Researcher: The target is lipoprotein LppI from Mycobacteriaceae, with this sequence: MKVPSTGAPISEAIAWIEAGQAADPARYHGVTREDVTTELGDDIAFSAQGGKVSCLTDTKHTGDAMACLVSLTNPSPPPPTAYGEWKGGWVDFDGTNLRVGASRGDPGPFTNGNGPELANGDSLSFGDYRCRADQAGVFCVNYAHQSAIGLSSAGVEPFGCLRSVPPPDGVGAAFSC

The starting minibinder is: MAIKLRLSKDEGLSQPDILEIIRAAYKKLGSKPTKEQEKEAVLAYQSAGDYIYYLIKKGNLSFEVD

The predicted pose of the binder on its target:
């Protein structure tokens, strides 16, 4: 079974993600910074690829969305509409919307650090999501909306119903179902 | 009179949220912010938030909402 290529049908992306070895979700409810662990309750956090991808949920502030920070090799420069500090590898995904690149001056939900490693070949299920870590990147599906994203140092890739739309001011790229 | 501010360390606004707030405020006054006013609001938020957030994380400043 091969990693989903650009434009692959959502069914192929899902099959790939589901072929990952299911990790125990109980291990992914904390984040760590400077040897201090903060519990997240029902929220989930994980890192992958040695920390090059870090994802979490923050249900109190963002509902059913997930946020990721990706160490991009060639991050897009801030668009002309973006002011101040630019985080080109910031990713917001809620199943119907994907936004890549954000103008932000703070670490936001990553303030208290990052979640434990999700090893290549493993997958993690939480809420309507399942994410698989792999050598090629991290791939996440939202089952409720039949959308998926691929995250790697090479970039962020949409699957399923996600289509390119004009981004809001201060956002690098946007996709919507 | 003591003025206390509370900052949630898990809260921060990206530019779209800041612009939504500023545009809504001007709309209540029957107007629209200029692009320069929008830029200034985003930069001011980022500078104040970053600096205040840093001080709270280092234990040099604390806030409460009255």
């Amino acid at each position: 079974m091969k990693v989903p290529s650009t434009g692959a049908p959502i069914s192929e992306a899902i099959a790939w993600i589901e072929a990952g070895q299911a990790a125990d979700p109980a291990r992914y409810h904390g984040v760590t910074r400077e040897d201090v662990t903060t519990e997240l309750g029902d929220d989930i956090a994980f890192s992958a690829q040695g920390g090059k991808v870090s994802c979490l949920t923050d249900t109190k502030h963002t509902g059913d969305a997930m946020a990721c920070l990706v160490s991009l090799t060639n991050p897009s420069p801030p668009p002309p509409t973006a002011y101040g500090e630019w985080k080109g590898g910031w990713v917001d995904f809620d199943g119907t919307n994907l936004r890549v690149g954000a103008s932000r001056g703070d670490p936001g939900p990553f303030t208290n650090g990052n979640g434990p490693e999700l090893a290549n070949g493993d997958s993690l299920s939480f809420g309507d999501y399942r994410c698989r870590a792999d050598q090629a990147g991290v791939f996440c599906v939202n089952y409720a909306h039949q959308s998926a994203i691929g995250l790697s140092s090479a970039g962020v890739e949409p699957f399923g119903c996600l289509r390119s739309v004009p981004p809001p001011d201060g956002v690098g790229a946007a996709f919507s179902c | 009179m003591a003025i206390k501010l509370r900052l949630s360390k898990d809260e921060g606004l990206s530019q779209p949220d800041i612009l939504e707030i500023i545009r809504a405020a001007y709309k209540k006054l029957g107007s629209k912010p200029t692009k320069e006013q929008e830029k200034e609001a985003v930069l001011a938020y980022q500078s104040a938030g970053d600096y205040i957030y840093y001080l709270i994380k280092k234990g040099n400043l604390s806030f409460e909402v009255d």

Modeller: All structures and binding effects here are computational predictions, with no experimental measurements behind them.

Researcher: What happens with isoleucine in place of the binder's Leu61, a strand residue with no steady target contact?

Modeller: Predicted affinity is about the same, so the starting design remains the running best. The model cannot place this variant confidently, which leaves the tie uncertain and its contacts unknown.

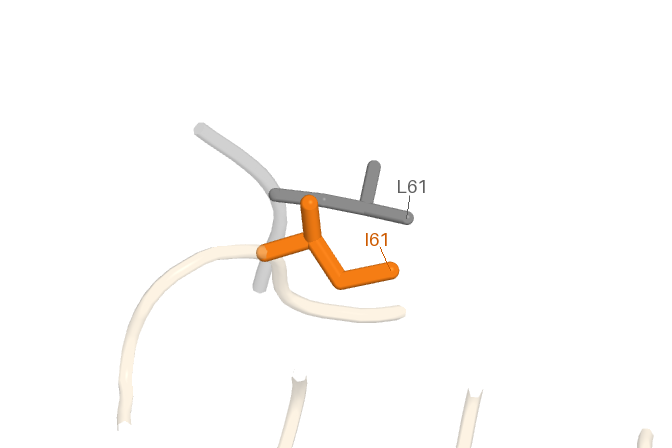
Isoleucine in place of Leu61, with the old side chain gray and the new one orange; target residues, blue in these close-ups, are too distant to appear. Only one of the repeated predictions is pictured each time, with dashes for its possible hydrogen bonds; some don't hold up in repeat predictions, and the text doesn't count them.

Researcher: And leucine in place of Lys39? That lysine, in the binder's second helix, rests against the target's Tyr83.

Modeller: Computed binding goes down, and no reliable pose emerges. Lysine can lay its long chain along an aromatic ring while its charged tip stays in water. Shorter, branched, uncharged leucine may suit that arrangement poorly.

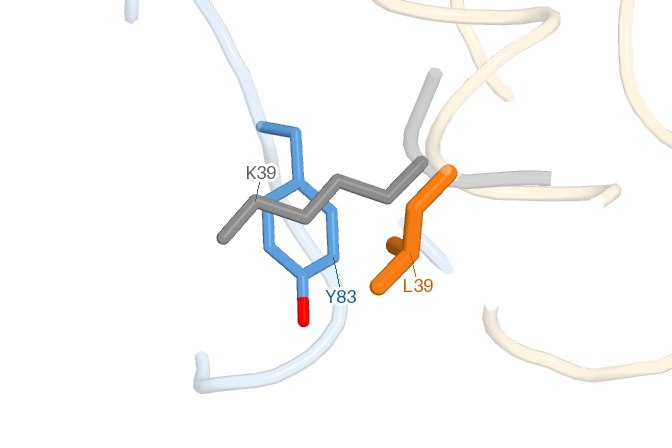
Leucine in place of Lys39, beside the target's Tyr83.

Researcher: Take isoleucine in place of Gln15, tyrosine in place of Leu43 and asparagine in place of Asp50. Gln15, in the first helix, hydrogen-bonds to the target's Ser103 and the backbone of its Thr81 and Tyr83. Leu43 lies against that Tyr83, and Asp50 sits near the target's similarly charged Glu85.

Modeller: This design is less likely to bind, by the model, and its placement is uncertain. Isoleucine cannot make glutamine's side-chain hydrogen bonds, a plausible cost, though the three effects cannot be separated.

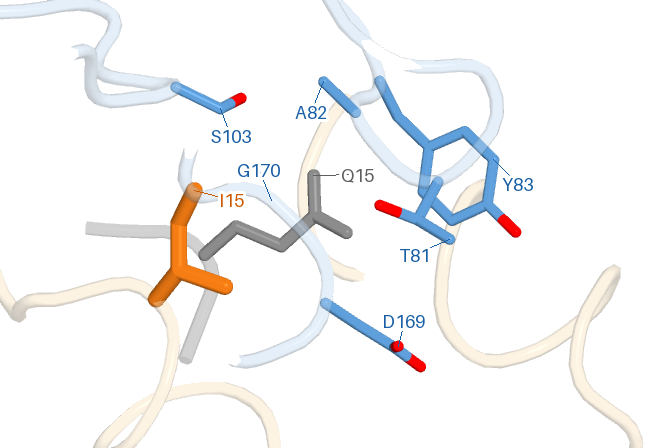
Isoleucine in place of Gln15, overlaid on the earlier pose near the target's Thr81, Tyr83 and Ser103.

Researcher: What about threonine in place of Lys9, phenylalanine in place of Gln15 and glutamine in place of Lys57? Lys9 has no steady partner, Gln15 makes those hydrogen bonds, and Lys57 is near the target's positive Arg33.

Modeller: Predicted affinity is lower, with no dependable pose. Removing a charge repulsion could help, but any benefit seems outweighed, perhaps because a bulky ring cannot satisfy the backbone groups that Gln15 reaches.

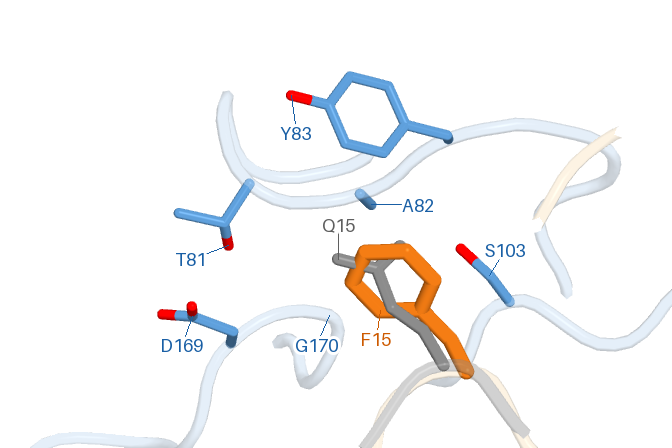
Phenylalanine in place of Gln15, with the target's Thr81, Tyr83 and Ser103.

Researcher: Suppose we have glycine in place of Gln15, arginine in place of Lys35 and histidine in place of Glu38. Besides Gln15's network, that affects Lys35's light touch on the target's Tyr83 and Glu38's position near its negative Asp169.

Modeller: Together they are predicted to diminish binding, and the model finds no convincing pose. Glycine removes the hydrogen-bonding side chain and tends to loosen helices, although either accompanying replacement could contribute.

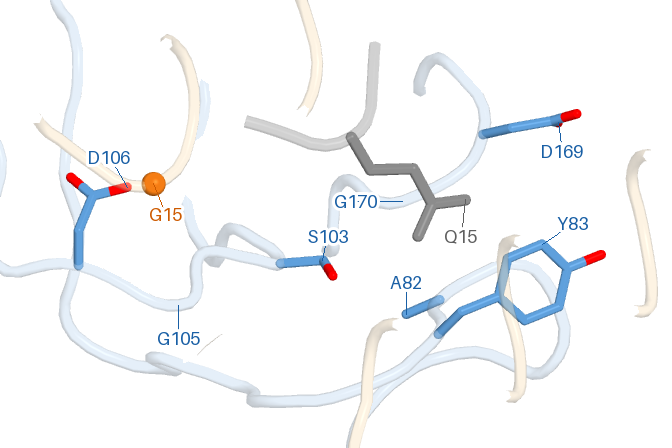
Glycine in place of Gln15, overlaid on the earlier pose near the target's Tyr83 and Ser103.

Researcher: How does arginine in place of Lys39 fare, where the lysine leans on the target's Tyr83?

Modeller: Computed binding is essentially unchanged, and the running best stays. Arginine still leans on that ring, while the binder's Tyr53 loses its packing against the target's Thr111. Given the leucine result, length or positive charge seems useful at position 39.

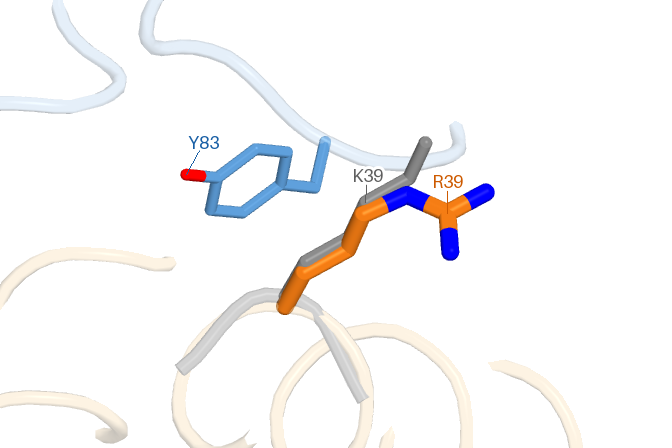
Arginine in place of Lys39, beside the target's Tyr83.

Researcher: Consider alanine in place of Ser14, valine in place of Pro16 and valine in place of Ile56. Ser14 touches the target's Arg104, Pro16 touches its Val171, and Ile56 has no steady target contact.

Modeller: Predicted affinity is lower, and the pose is unresolved. Serine just before a helix often caps it, so alanine might unsettle the helix carrying Gln15. This design cannot isolate that effect.

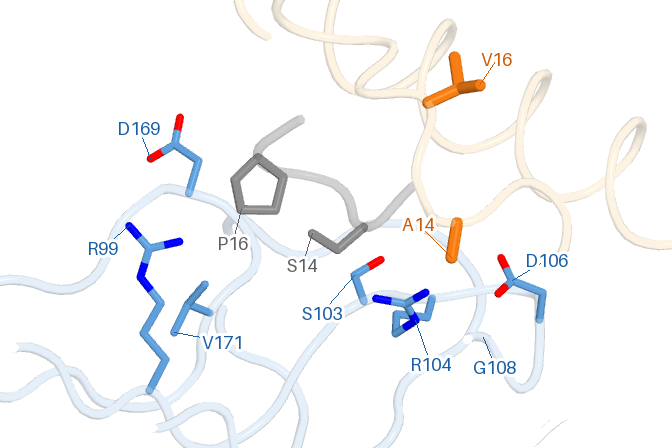
Alanine in place of Ser14 and valine in place of Pro16, overlaid on the earlier pose near the target's Arg104 and Val171.

Researcher: And proline in place of Leu13, a loop residue that only grazes the target's Arg104 and Asp106?

Modeller: By the model, that design is less likely to bind, and it has no trustworthy pose. Such faint contacts hardly explain the loss. Proline may instead distort the binder loop leading into Gln15.

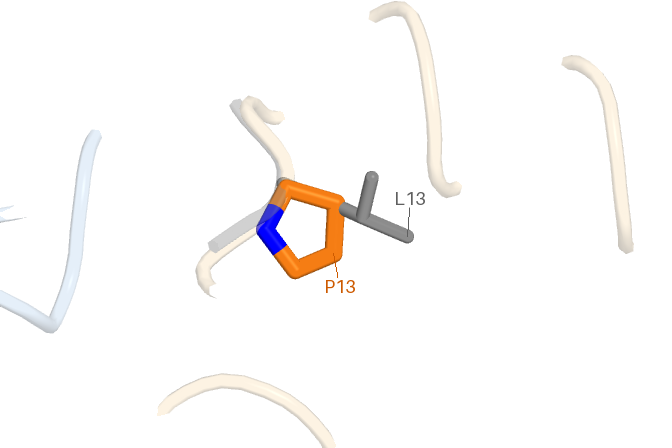
Proline in place of Leu13, with no target residue close enough to draw.

Researcher: What about lysine in place of Tyr53? This strand residue packs against the target's Thr111 and hydrogen-bonds to it.

Modeller: Computed binding holds about level, leaving the running best as it is. The Tyr53 contact may be dispensable, but the variant's placement is too uncertain to say much.

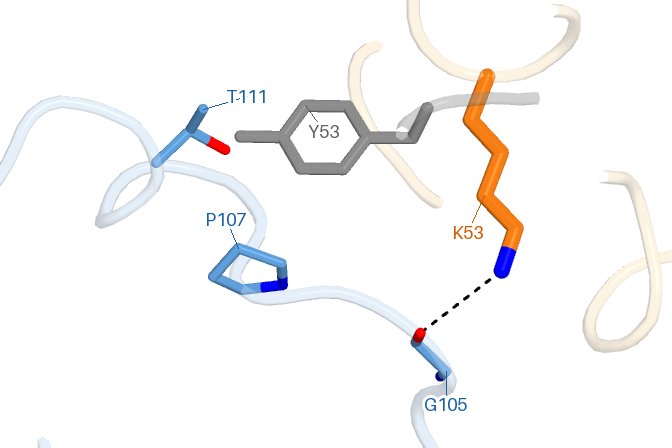
Lysine in place of Tyr53, near the target's Gly105, Pro107 and Thr111.

Researcher: Now serine in place of Lys9, phenylalanine in place of Gln15 and arginine in place of Lys35? Lys9 has no steady contact, Gln15 holds its hydrogen-bond network, and Lys35 brushes the target's Tyr83.

Modeller: The combination is predicted to diminish binding and yields no reliable pose. Phenylalanine at 15 is a suspect again, but both designs containing it also lose Lys9.

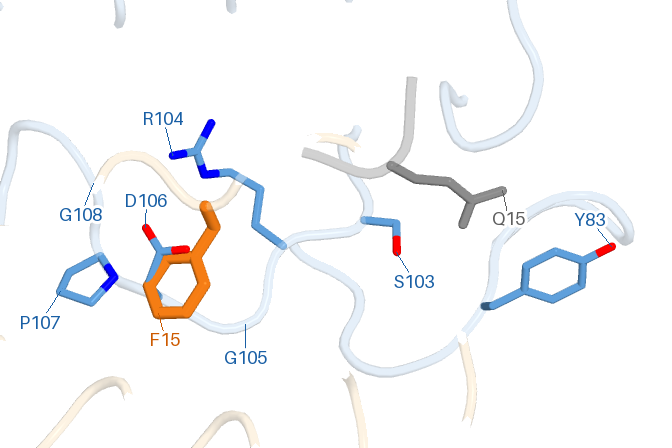
Phenylalanine in place of Gln15, overlaid on the earlier pose near the target's Tyr83, Ser103 and Arg104.

Researcher: Take isoleucine in place of Glu11, methionine in place of Gln15 and lysine in place of Gln46. Glu11 hydrogen-bonds to the target's His61. Gln46, in the second helix, bonds to the target's Ser103 and Tyr83 backbone, as Gln15 does, and to its Glu85 backbone.

Modeller: Computed binding goes down, with no clear placement. Each glutamine amide can both donate and accept hydrogen bonds. Neither methionine nor lysine reproduces that, so several links are probably lost together.

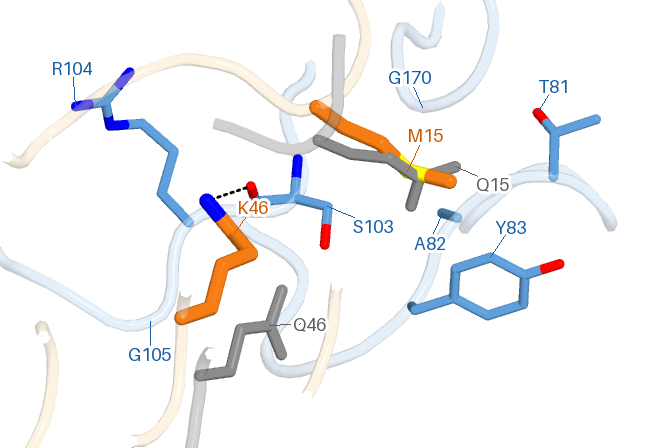
Methionine in place of Gln15 and lysine in place of Gln46, with the target's Thr81, Tyr83 and Ser103.

Researcher: What about glutamate in place of Asp10, valine in place of Pro16 and asparagine in place of Asp50? The old residues lie against the target's His61, against its Val171 and near its negative Glu85, respectively.

Modeller: Predicted affinity is higher, and this becomes the running best. The new contacts are all light: Glu10 with the target's His61, Val16 with its Arg99, Pro168, Asp169 and Val171, and Asn50 with its Glu85, Gly105 and Asp106. Relieving repulsion at 50 may help, but no replacement is isolated. Val16 and Asn50 each appeared in a losing design, so a group's result need not describe its members.

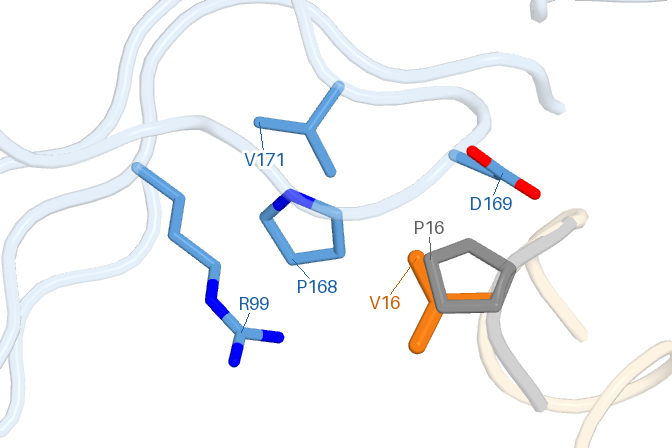
Valine in place of Pro16, near the target's Arg99, Pro168, Asp169 and Val171.

Researcher: On that design, consider methionine in place of Leu13, histidine in place of Gln15 and arginine in place of Leu19. Gln15 still has its hydrogen bonds, Leu13 skims the target's Arg104 and Asp106, and Leu19 skims its Asp169.

Modeller: Computed binding goes down sharply, and no credible pose appears. Histidine can hydrogen-bond, but its ring may miss partners that glutamine reaches. The other replacements could share the blame.

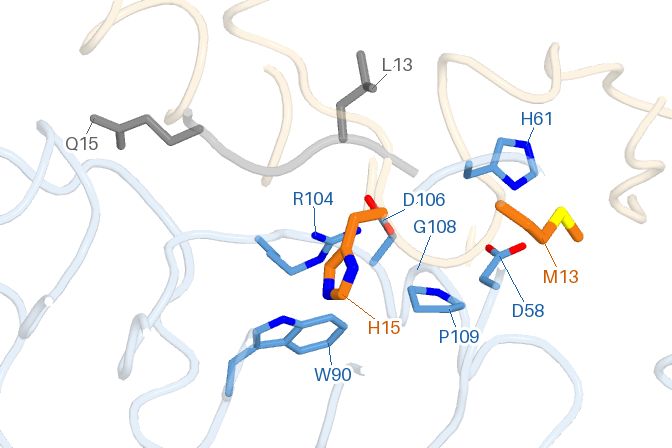
Histidine in place of Gln15 and methionine in place of Leu13, overlaid on the earlier pose with the target's His61, Arg104 and Asp106.

Researcher: And tyrosine in place of Gly12, whose backbone hydrogen-bonds to the target's Arg104?

Modeller: This design is far less likely to bind, by the model, and cannot be placed with confidence. The loop, in its present sequence, may not accommodate a large side chain.

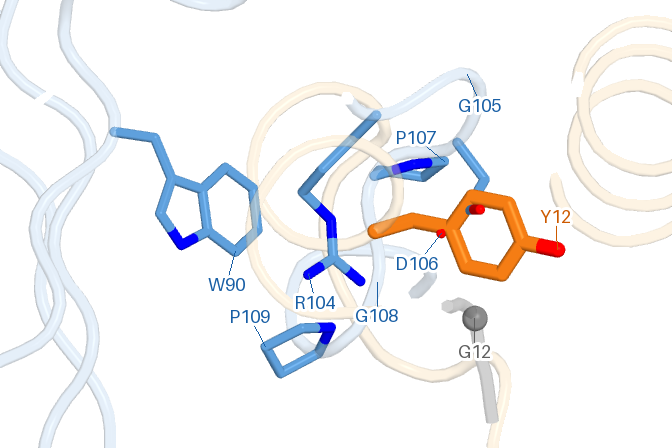
Tyrosine in place of Gly12, overlaid on the earlier pose near the target's Arg104, Gly108 and Pro109.

Researcher: Suppose we have glutamine in place of Glu11, aspartate in place of Glu38 and proline in place of Lys58. In the running best, Glu11 rests on the target's His61 near its negative Asp58, Glu38 is near its Asp169, and Lys58 has no steady partner.

Modeller: Predicted affinity is much higher, making this the running best. Gln11 keeps the packing without the negative charge, Asp38 brushes the target's Tyr83, and Pro58 makes no steady contact. The binder's Lys9 gains a salt bridge to the target's Asp106, while its Tyr53 loses contact with the target's Pro107. Less repulsion may let the loop settle better, though the credit belongs to the group.

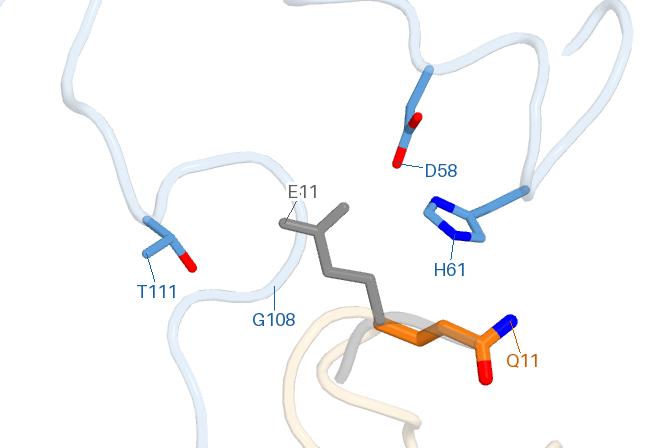
Glutamine in place of Glu11, near the target's Asp58 and His61.

Researcher: From there, what about histidine in place of Gly12, leucine in place of Gln15 and methionine in place of Val42? Gly12 bonds to the target's Arg104, Gln15 keeps its network, and Val42 packs against the target's Tyr83.

Modeller: They are predicted to diminish binding greatly, and the pose is undetermined. Losing the Gln15 amide is again a likely cost, so this says little about histidine or methionine alone.

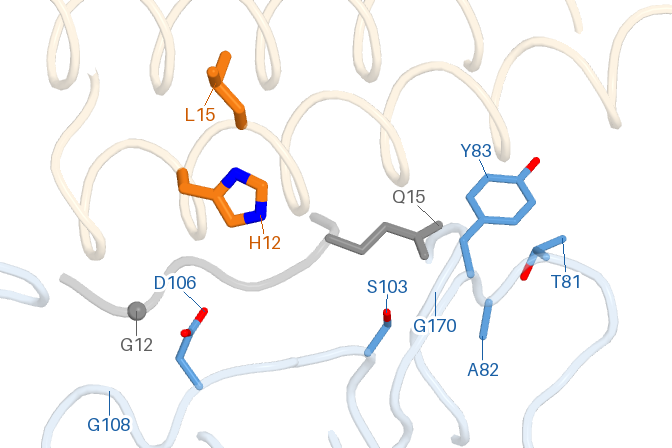
Leucine in place of Gln15 and histidine in place of Gly12, overlaid on the earlier pose near the target's Tyr83, Ser103 and Gly108.

Researcher: What does tyrosine in place of Gly12 do in this running best, where the glycine's backbone still bonds to the target's Arg104?

Modeller: Here it is predicted to boost binding, and it is carried forward. Tyr12 keeps that bond and packs against the target's His61, Gly108 and Pro109. The binder's Gln11 gives up its packing on that histidine, while Glu10 gains a backbone hydrogen bond to it. The same replacement was very costly before positions 11, 38 and 58 changed. Perhaps neutralising neighbouring position 11 lets the loop present the ring.

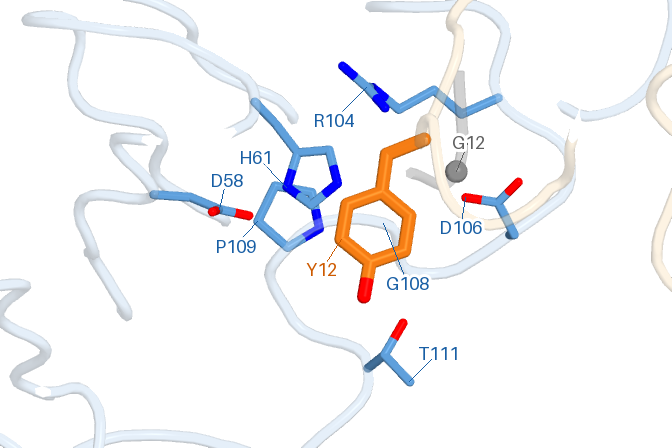
Tyrosine in place of Gly12, with the target's His61, Arg104, Gly108 and Pro109.

Researcher: And arginine in place of Tyr12, with its ring packing and backbone hydrogen bond?

Modeller: Computed binding goes down, so Tyr12 stays. Arginine keeps those contacts and adds a salt bridge to the target's Asp58, but the binder's Lys9 loses its bridge to the target's Asp106. One bridge is traded for another, and a flexible chain may cover this patch less well than a flat ring.

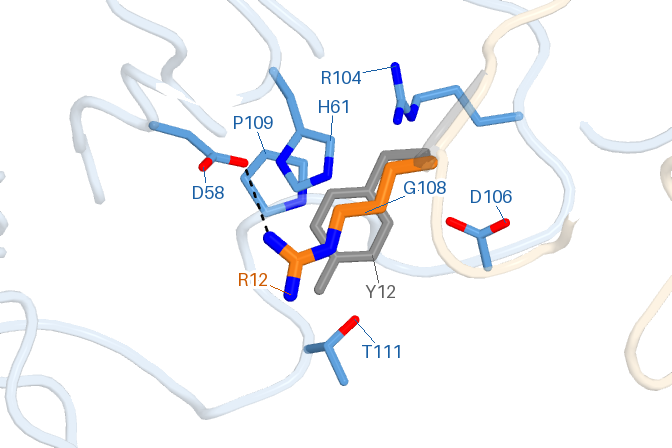
Arginine in place of Tyr12, with the target's Asp58, His61 and Asp106.

Researcher: Which design comes out best overall?

Modeller: The one with Glu10, Gln11, Tyr12, Val16, Asp38, Asn50 and Pro58. Its predicted affinity is far higher than the start's, and its interface is modelled confidently. Its sequence is: MAIKLRLSKEQYLSQVDILEIIRAAYKKLGSKPTKEQDKEAVLAYQSAGNYIYYLIKPGNLSFEVD

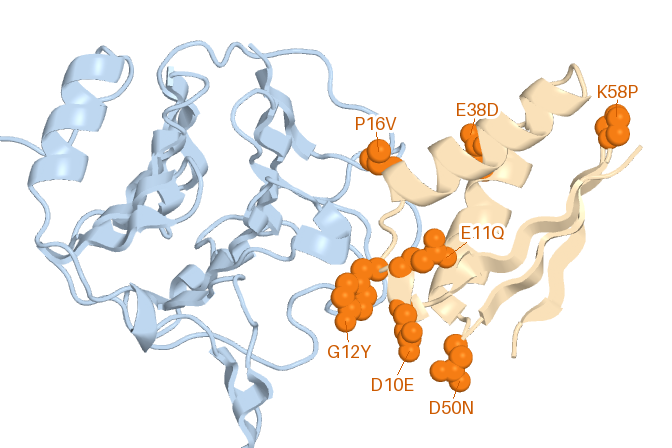
The final complex, with the target pale blue, the binder pale orange and side chains that differ from the start as orange spheres.

Researcher: So what does this target want from a binder?

Modeller: The predictions favor glutamines at binder positions 15 and 46, hydrogen-bonding to the target's Ser103 and the loop backbone around its Tyr83. Every design replacing Gln15 fares worse, though neither glutamine is replaced alone. The binder's Lys39, Val42 and Leu43 pack on that Tyr83, with lysine or arginine preferred over leucine at 39. Its Lys9 and Arg23 pair with the target's Asp106 and Asp169.

They also favor tyrosine at 12 against the target's His61, Gly108 and Pro109, but only with the accompanying replacements at 11, 38 and 58. Neutral amides at 11 and 50 appear in the improving groups, suggesting that acids there are best avoided, although the binder's Asp38 remains near the target's Asp169. Proline at 13 is disfavored, as is giving up the ring at 12 for arginine's salt bridge.